Client: My target is a MarR-family DNA-binding transcriptional regulator from Aurantimonadaceae, and my binder is a nanobody.

Target: MSSSAQQPNISAAASPQSRAFVPSLVNIMKSGRALITLRLAEIGLHSGQDHLLVALDPNGAPQLVSQLAEATGVRASTTSKMLDRLELKGLVTRRSDGPDRRHTMVSLTPEGIALRAEVETLWENVEAYIMRGCADGEEEDVRHAASRLDALMTERLRRLR

Starting nanobody: QVQLQESGGGLVQAGGSLRLSCAASGSTEDFLIFGWYRQAPGKEREFVAAIGRGGGTAYADSVKGRFTISRDNAKNTVYLQMNSLKPEDTAVYYCAVGLGWLSSGKYWGQGTQVTVSS

Modelled complex:
């Protein structure tokens, strides 16, 4: 990614051609997942398990499965299937007072807490790798833009549900 | 088919230190998580520490600041450095490992005795 050197003249020059917004978002999603997936394989995780692990409380406090589905933006049925896989690995436990899934609580096991910390480190390393391409001071702008995009898109998705 | 070999247990005075080791073999190189657990006579087995393949750790509150878990991925070996030992740390210490992607079980070592005298 080129830095501000692409704008040597700051006078009233014509605005640079902007890239189309939606195609850029699609590429960002694909590239981001690609960068993460290769590293997840090295620690024995499948795509999506990282997001679910990080959404769980880092101290192992119980949470509702419905809250996890909302936090991750994934359907409850998909969340439940992912939790099945994590439970088989000994990374989470679930507690329910019967078949009422609205009250199923889930928490990280101690092993899950360790692996969650590993995922956070993995995410930090991917971030550092991406940010190598930034000019001085550009990192803050990129982080702010990503945060704003996340908030904007999350709100629009909420209105469609 | 996974085998775990613990070593390093023994008798030590309160305030002393021990280092436990556990070497894993008999499987591919997908040893995802190593853990240490302990069981005192008449008590349930309890979690002590765990470490993931990339170095992420978790500790029981009772051992934080005194115990350090580490691993050598090339040797498939996990270590537990136990400092400032107390009589209540007396237990059989077990190594456990969780395997990768589709494995669901844990494999357990036979245990090594740690005895801390007052």
């Amino acid at each position: 990614m080129s830095s501000s050197a692409q704008q040597p003249n700051i006078s009233a020059a014509a605005s640079p051609q902007s890239r189309a917004f939606v195609p850029s978002l699609v590429n960002i999603m694909k590239s981001g997942r690609a960068l993460i997936t290769l590293r997840l394989a090295e620690i024995g995780l499948h795509s999506g398990q990282d997001h679910l692990l990080v959404a769980l409380d880092p101290n192992g406090a119980p949470q509702l499965v419905s809250q996890l589905a909302e936090a991750t933006g994934v359907r409850a049925s998909t969340t439940s299937k992912m939790l099945d896989r994590l439970e088989l690995k000994g990374l989470v436990t679930r507690r329910s007072d019967g078949p009422d899934r609205r009250h199923t609580m889930v928490s990280l096991t101690p092993e899950g807490i360790a692996l969650r910390a590993e995922v956070e480190t993995l995410w930090e390393n991917v971030e550092a790798y991406i940010m190598r391409g930034c000019a001085d001071g550009e990192e803050e702008d990129v982080r702010h833009a990503a945060s704003r995009l996340d908030a904007l898109m999350t709100e629009r998705l909420r209105r469609l549900r | 088919q996974v085998q775990l070999q613990e070593s390093g247990g023994g008798l030590v005075q309160a305030g002393g230190s021990l280092r436990l080791s556990c070497a894993a073999s008999g499987s591919t190189e997908d040893f995802l998580i190593f853990g240490w657990y302990r069981q005192a006579p008449g008590k349930e087995r309890e979690f002590v520490a765990a470490i993931g393949r990339g170095g992420g750790t978790a500790y029981a509150d009772s051992v934080k600041g005194r115990f350090t878990i580490s691993r050598d991925n090339a040797k498939n070996t996990v270590y537990l450095q136990m400092n400032s030992l107390k009589p209540e740390d007396t237990a059989v210490y077990y190594c456990a490992v969780g395997l990768g992607w589709l494995s669901s079980g844990k494999y357990w070592g036979q245990g090594t005795q740690v005895t801390v005298s007052s």

Where does it sit?

Consultant: On the target's helical surface from Pro110 to Thr121, including Glu111 and Glu118, and on neighbouring patches around Glu42 to His46 and Leu88 to Lys89. Numbering is sequential along each chain, without an antibody scheme. All structures and effects here come from computation, not experiment. Each mutant is built on and compared with the reference, the best design so far.

Client: What happens with G54F, G56K and G100K in the nanobody?

Consultant: In CDR2, Gly54 hydrogen-bonds through its backbone to target Glu118, and Gly56 skims the same helix. In CDR3, Gly100 grazes target Lys89. Predicted affinity is about the same, so the reference stays. Phe54 and Lys56 lie against that helix and Lys100 reaches target Glu42, but these added contacts bring no net benefit.

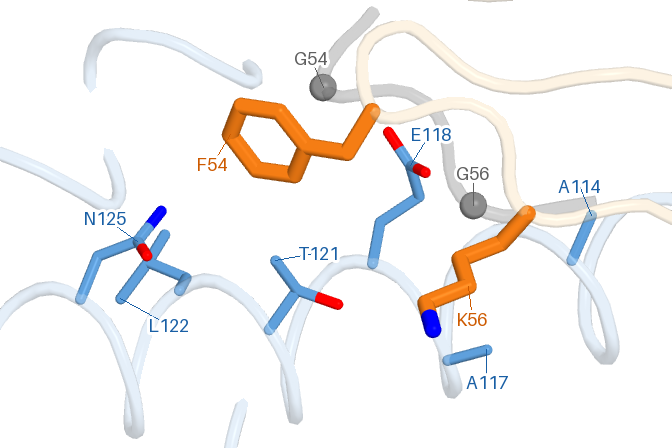
G54F and G56K near target Ala117, Glu118 and Thr121, with old side chains gray, new ones orange and target residues blue. Only one of the repeated predictions is pictured each time, with dashes for its possible hydrogen bonds; a bond that most other predictions lack is treated as absent in the text.

Client: And A58N, G98I and G100K?

Consultant: Ala58 in CDR2 rests on target Ile113 and Ala114, Gly98 in CDR3 has no lasting contact, and Gly100 only brushes target Lys89. This mutant is expected to be a much stronger binder and becomes the reference. Asn58 hydrogen-bonds to the target's Pro110 backbone, and Ile98 meets target Lys89 and Glu111. Lys100 bonds to the target backbone at Ala41 and Glu42, and through its own backbone to Lys89. Filling empty space and pairing polar groups probably both help, though no single change can take the credit.

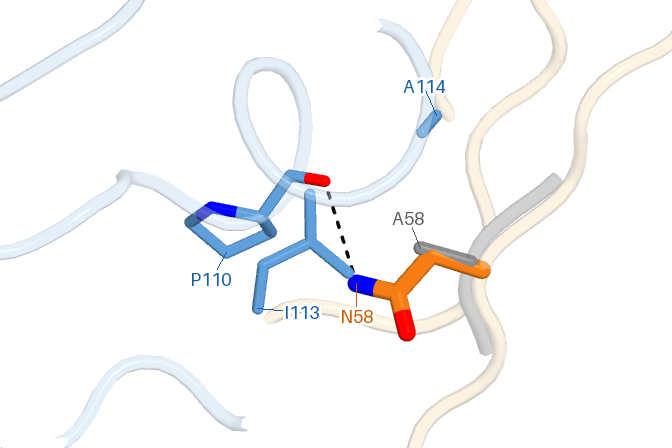
A58N beside target Pro110, Ile113 and Ala114.

Client: What about A50F, G55K and I98Y?

Consultant: Ala50 in CDR2 sits against target Glu111, Gly55 lightly touches Glu118, and Ile98 leans on Lys89 and Glu111. The changes are predicted to destabilize the complex severely and are dropped. No reliable pose emerges, so contacts cannot explain this. Aromatic rings at both 50 and 98 may overcrowd Glu111.

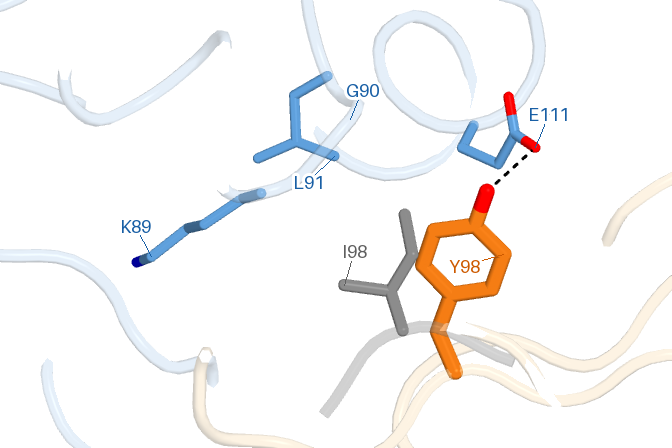
I98Y with target Lys89, Gly90, Leu91 and Glu111.

Client: How do L32F, R53H and G56N fare?

Consultant: Leu32 in CDR1 contacts target Ile43, the Arg53 backbone in CDR2 bonds to Glu118, and Gly56 skims Ala114 and Glu118. Predicted affinity is lower, and the reference holds. His53 keeps the bond, Phe32 adds target Leu115 and Asn56 settles on Ala117 and Glu118, while Asn58 loses Ala114. Giving up a positive charge near an acidic surface may contribute.

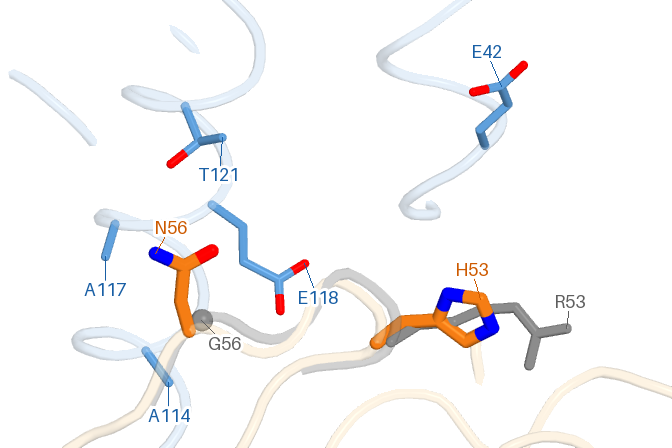
G56N and R53H near target Glu42, Ala117 and Glu118.

Client: Suppose the changes are N58A, W101Y and S103D?

Consultant: Asn58 bonds to target Pro110. In CDR3, Trp101 covers target Ala41 and Gly44, and Ser103 touches Leu88 and Lys89. The mutant is about level by the score and is not kept. The Pro110 bond disappears and Tyr101 makes little contact, but Asp103 forms a salt bridge with target Lys89, which may offset those losses.

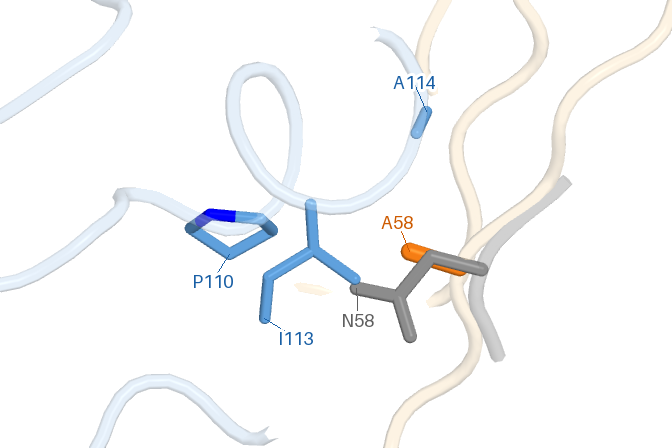
N58A beside target Pro110, Ile113 and Ala114.

Client: What of R53K, G56K and K106R?

Consultant: The Arg53 backbone bonds to target Glu118, Gly56 hardly reaches that helix, and Lys106 in CDR3 forms a salt bridge with Glu111. These changes are predicted to stabilize the complex, and all enter the reference. Lys53 and Arg106 preserve their predecessors' interactions. Lys56 lies along target Ala117 and Glu118, bonding to Thr121 and, through its backbone, to Glu118. A long, positive side chain plausibly suits this acidic helix, although G56K also appears in the first mutant without a net gain.

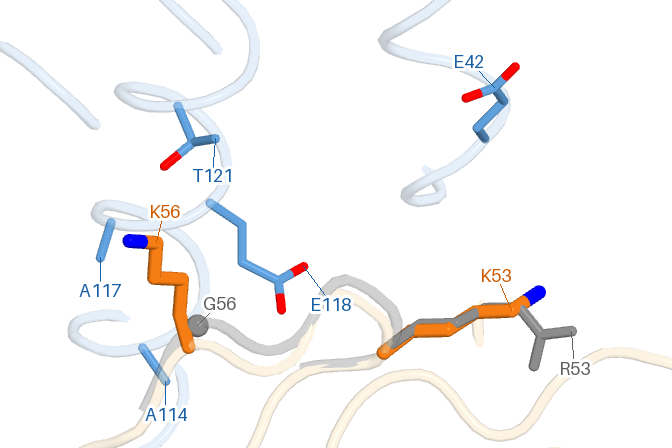
G56K and R53K near target Glu42, Ala117, Glu118 and Thr121.

Client: And G52A alone?

Consultant: Gly52 in CDR2 makes only faint contact with target Ala114 and Glu118. Predicted affinity is higher, so Ala52 is carried forward. Its methyl group nestles against both residues, although Lys53 loses its backbone bond to Glu118. The methyl probably fills a small gap and may also stiffen the loop.

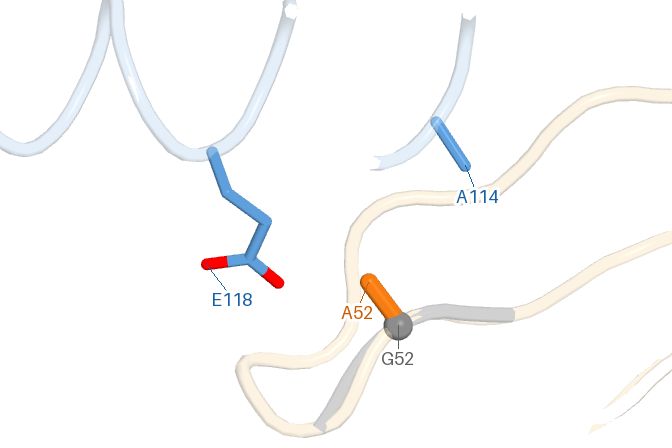
G52A with target Ala114 and Glu118.

Client: What does L32W do?

Consultant: Leu32 rests on target Ile43 and Leu115. The mutant is expected to be a weaker binder, so leucine stays. Trp32 spreads onto target Gly44, Leu45 and Leu91 and bonds to the Ile43 backbone. However, nanobody Lys100 loses its bond to Ala41, and Trp101 loses Leu45 and His46. The large ring seems to gain its contacts at CDR3's expense.

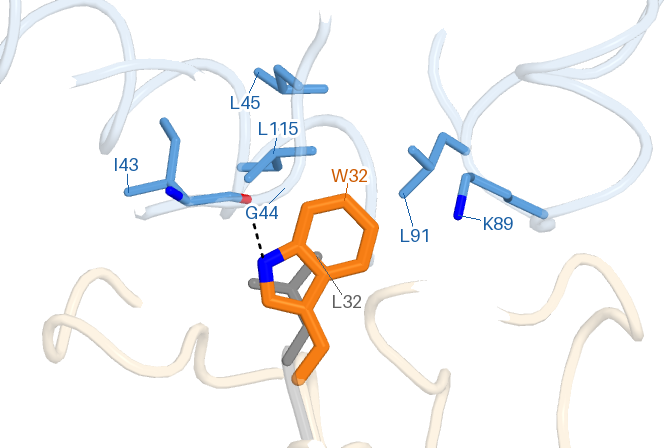
L32W among target Ile43, Gly44, Leu45, Leu91 and Leu115.

Client: How about K56H, I98G and K100W?

Consultant: Lys56 bonds to target Glu118 and Thr121, Ile98 contacts Gly90 and Glu111, and Lys100 links Ala41 with Lys89. This mutant is far inferior by the score and is discarded. Its pose is too uncertain to interpret, but removing positive charges and a space-filling side chain together is a plausible cause.

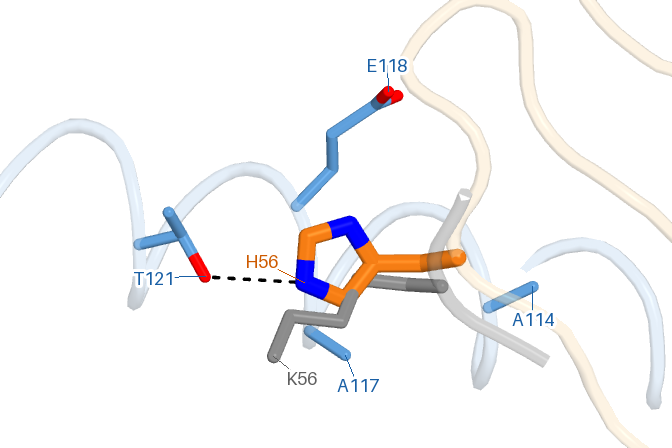
K56H near target Ala117, Glu118 and Thr121.

Client: And S103G?

Consultant: Ser103 touches target Leu88 and Lys89. Predicted affinity hardly moves, and the reference is retained. Gly103 has no persistent contact, but nanobody Ser104 now meets Leu88, perhaps compensating.

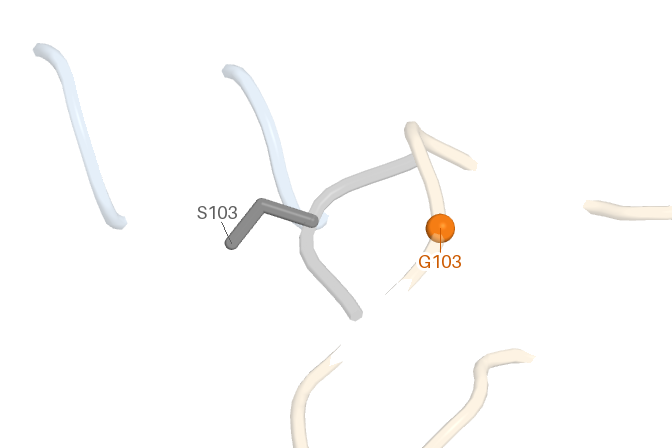
S103G, with the old binder overlaid on the new pose and no target residue close enough to draw.

Client: What follows from G55I, W101F and R106K?

Consultant: The Gly55 backbone bonds to target Glu118, Trp101 spans Ala41, Gly44, Leu45 and His46, and Arg106 both presses on and pairs with Glu111. A much weaker binder is expected, so none is adopted. Phe101 retains only Gly44, and Lys106 keeps the salt bridge without the packing. Ile55 keeps its bond, but a branched residue may strain the turn. Any of these could contribute.

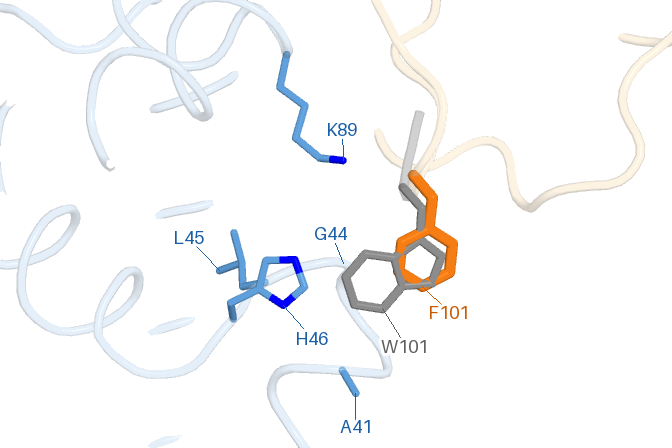
W101F with target Ala41, Gly44, Leu45, His46 and Lys89.

Client: What about L32I, N58A and K100R?

Consultant: Leu32 contacts target Ile43 and Leu115, Asn58 bonds to the Pro110 backbone, and Lys100 bonds to the Ala41 backbone. Predicted affinity is lower, leaving the reference in place. Both bonds vanish and Ile32 loses Leu115. Nanobody Tyr37 and Ala50 also stop packing against Glu111. Despite new contacts elsewhere, the central fit appears to loosen.

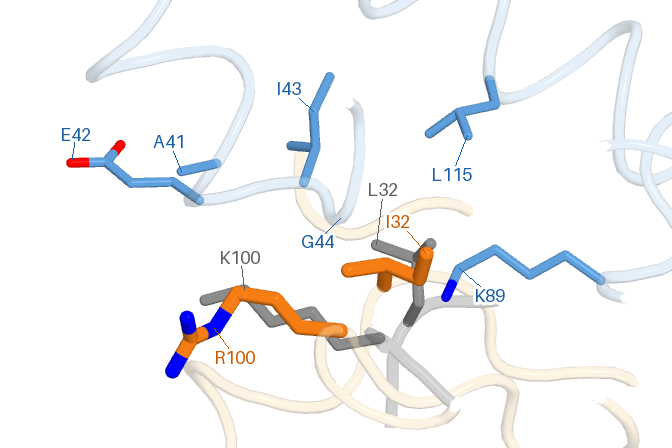
K100R and L32I near target Ala41, Glu42, Ile43, Lys89 and Leu115.

Client: And S103H?

Consultant: Ser103 lies against target Leu88 and Lys89. The change is predicted to leave the complex about as stable and is not kept. His103 additionally reaches target Arg85, while nanobody Trp101 loses Leu45. This looks like a tolerant edge position.

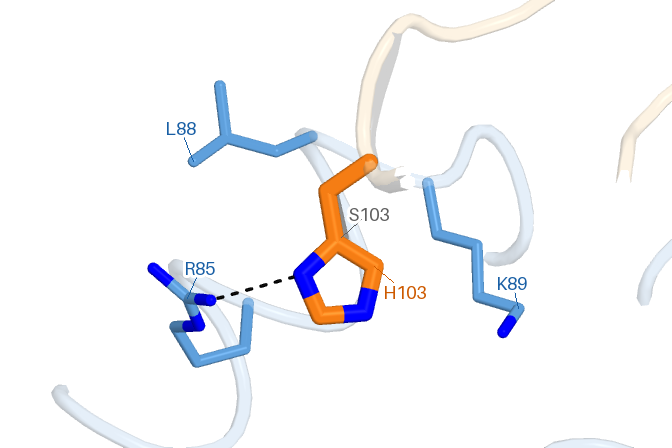
S103H beside target Arg85, Leu88 and Lys89.

Client: How do I33L, K53E and I98L compare?

Consultant: Ile33 in CDR1 rests on target Glu111 and Leu115, Lys53 grazes Glu118, and Ile98 contacts Gly90 and Glu111. The mutant is inferior by the score and is set aside. Leu98 keeps its partners, but Leu33 loses Leu115, and nanobody Lys100 lets go of Ala41 and Glu42. Glu53 sits near target Glu42 and Glu118, so charge repulsion may add to the poorer fit.

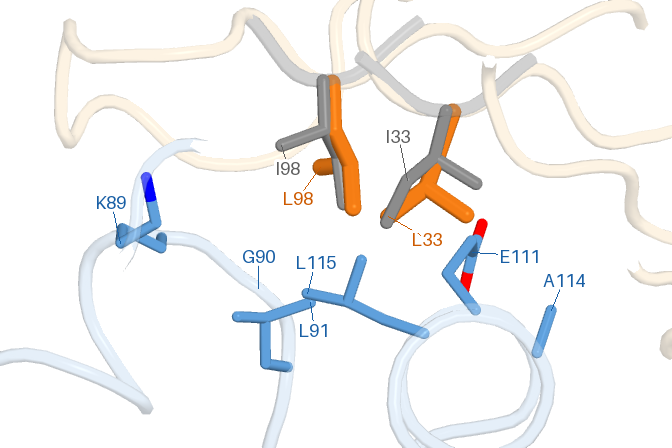
I98L and I33L near target Gly90, Glu111 and Leu115.

Client: And T57E?

Consultant: Thr57 in CDR2 just brushes target Ala114. The mutant is expected to be a similar binder, so the reference stands. Glu57 has no sustained target contact, which probably explains why its charge matters little.

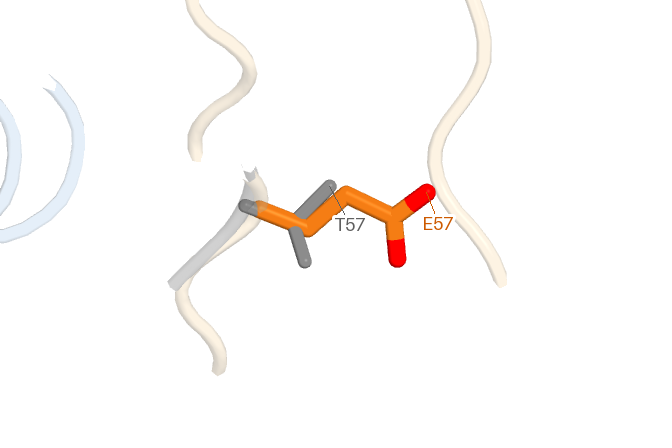
T57E, with no target residue near enough to be drawn.

Client: Which design comes out best overall?

Consultant: The one carrying G52A, R53K, G56K, A58N, G98I, G100K and K106R. Its predicted affinity is far higher than the starting nanobody's, and its interface is modelled with confidence.

Final nanobody: QVQLQESGGGLVQAGGSLRLSCAASGSTEDFLIFGWYRQAPGKEREFVAAIAKGGKTNYADSVKGRFTISRDNAKNTVYLQMNSLKPEDTAVYYCAVILKWLSSGRYWGQGTQVTVSS

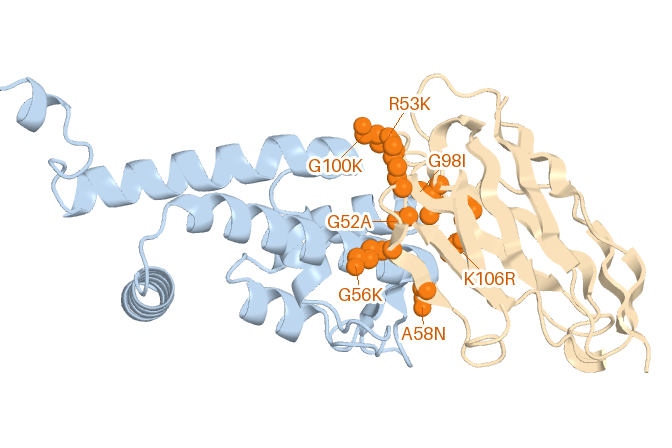
The whole final complex, with the target pale blue, the binder pale orange and side chains that differ from the start as orange spheres.

Client: So what does this target want from a binder?

Consultant: The predictions favor a snug fit around its glutamates. Target Glu111 is enclosed by nanobody Ile33, Ala50 and Ile98, with a hydrogen bond from framework Tyr37 and a salt bridge from Arg106. Target Glu118 takes backbone bonds from Gly54, Gly55 and Lys56, with the small Ala52 alongside. Asn58 supplies a hydrogen-bond donor for the target's Pro110 backbone. Toward target Ala41 to His46, the preference is for lysine at 100, a broad tryptophan at 101 and a moderately sized leucine at 32. Positions 57 and 103 appear tolerant.

The clearest thing to avoid is tryptophan at 32. Bulk at 50 or 55, negative charge at 53 and replacing Ile98 also look unfavorable, though that evidence comes only from combined changes. Above all, the predictions favor filling gaps without displacing neighbours that already fit.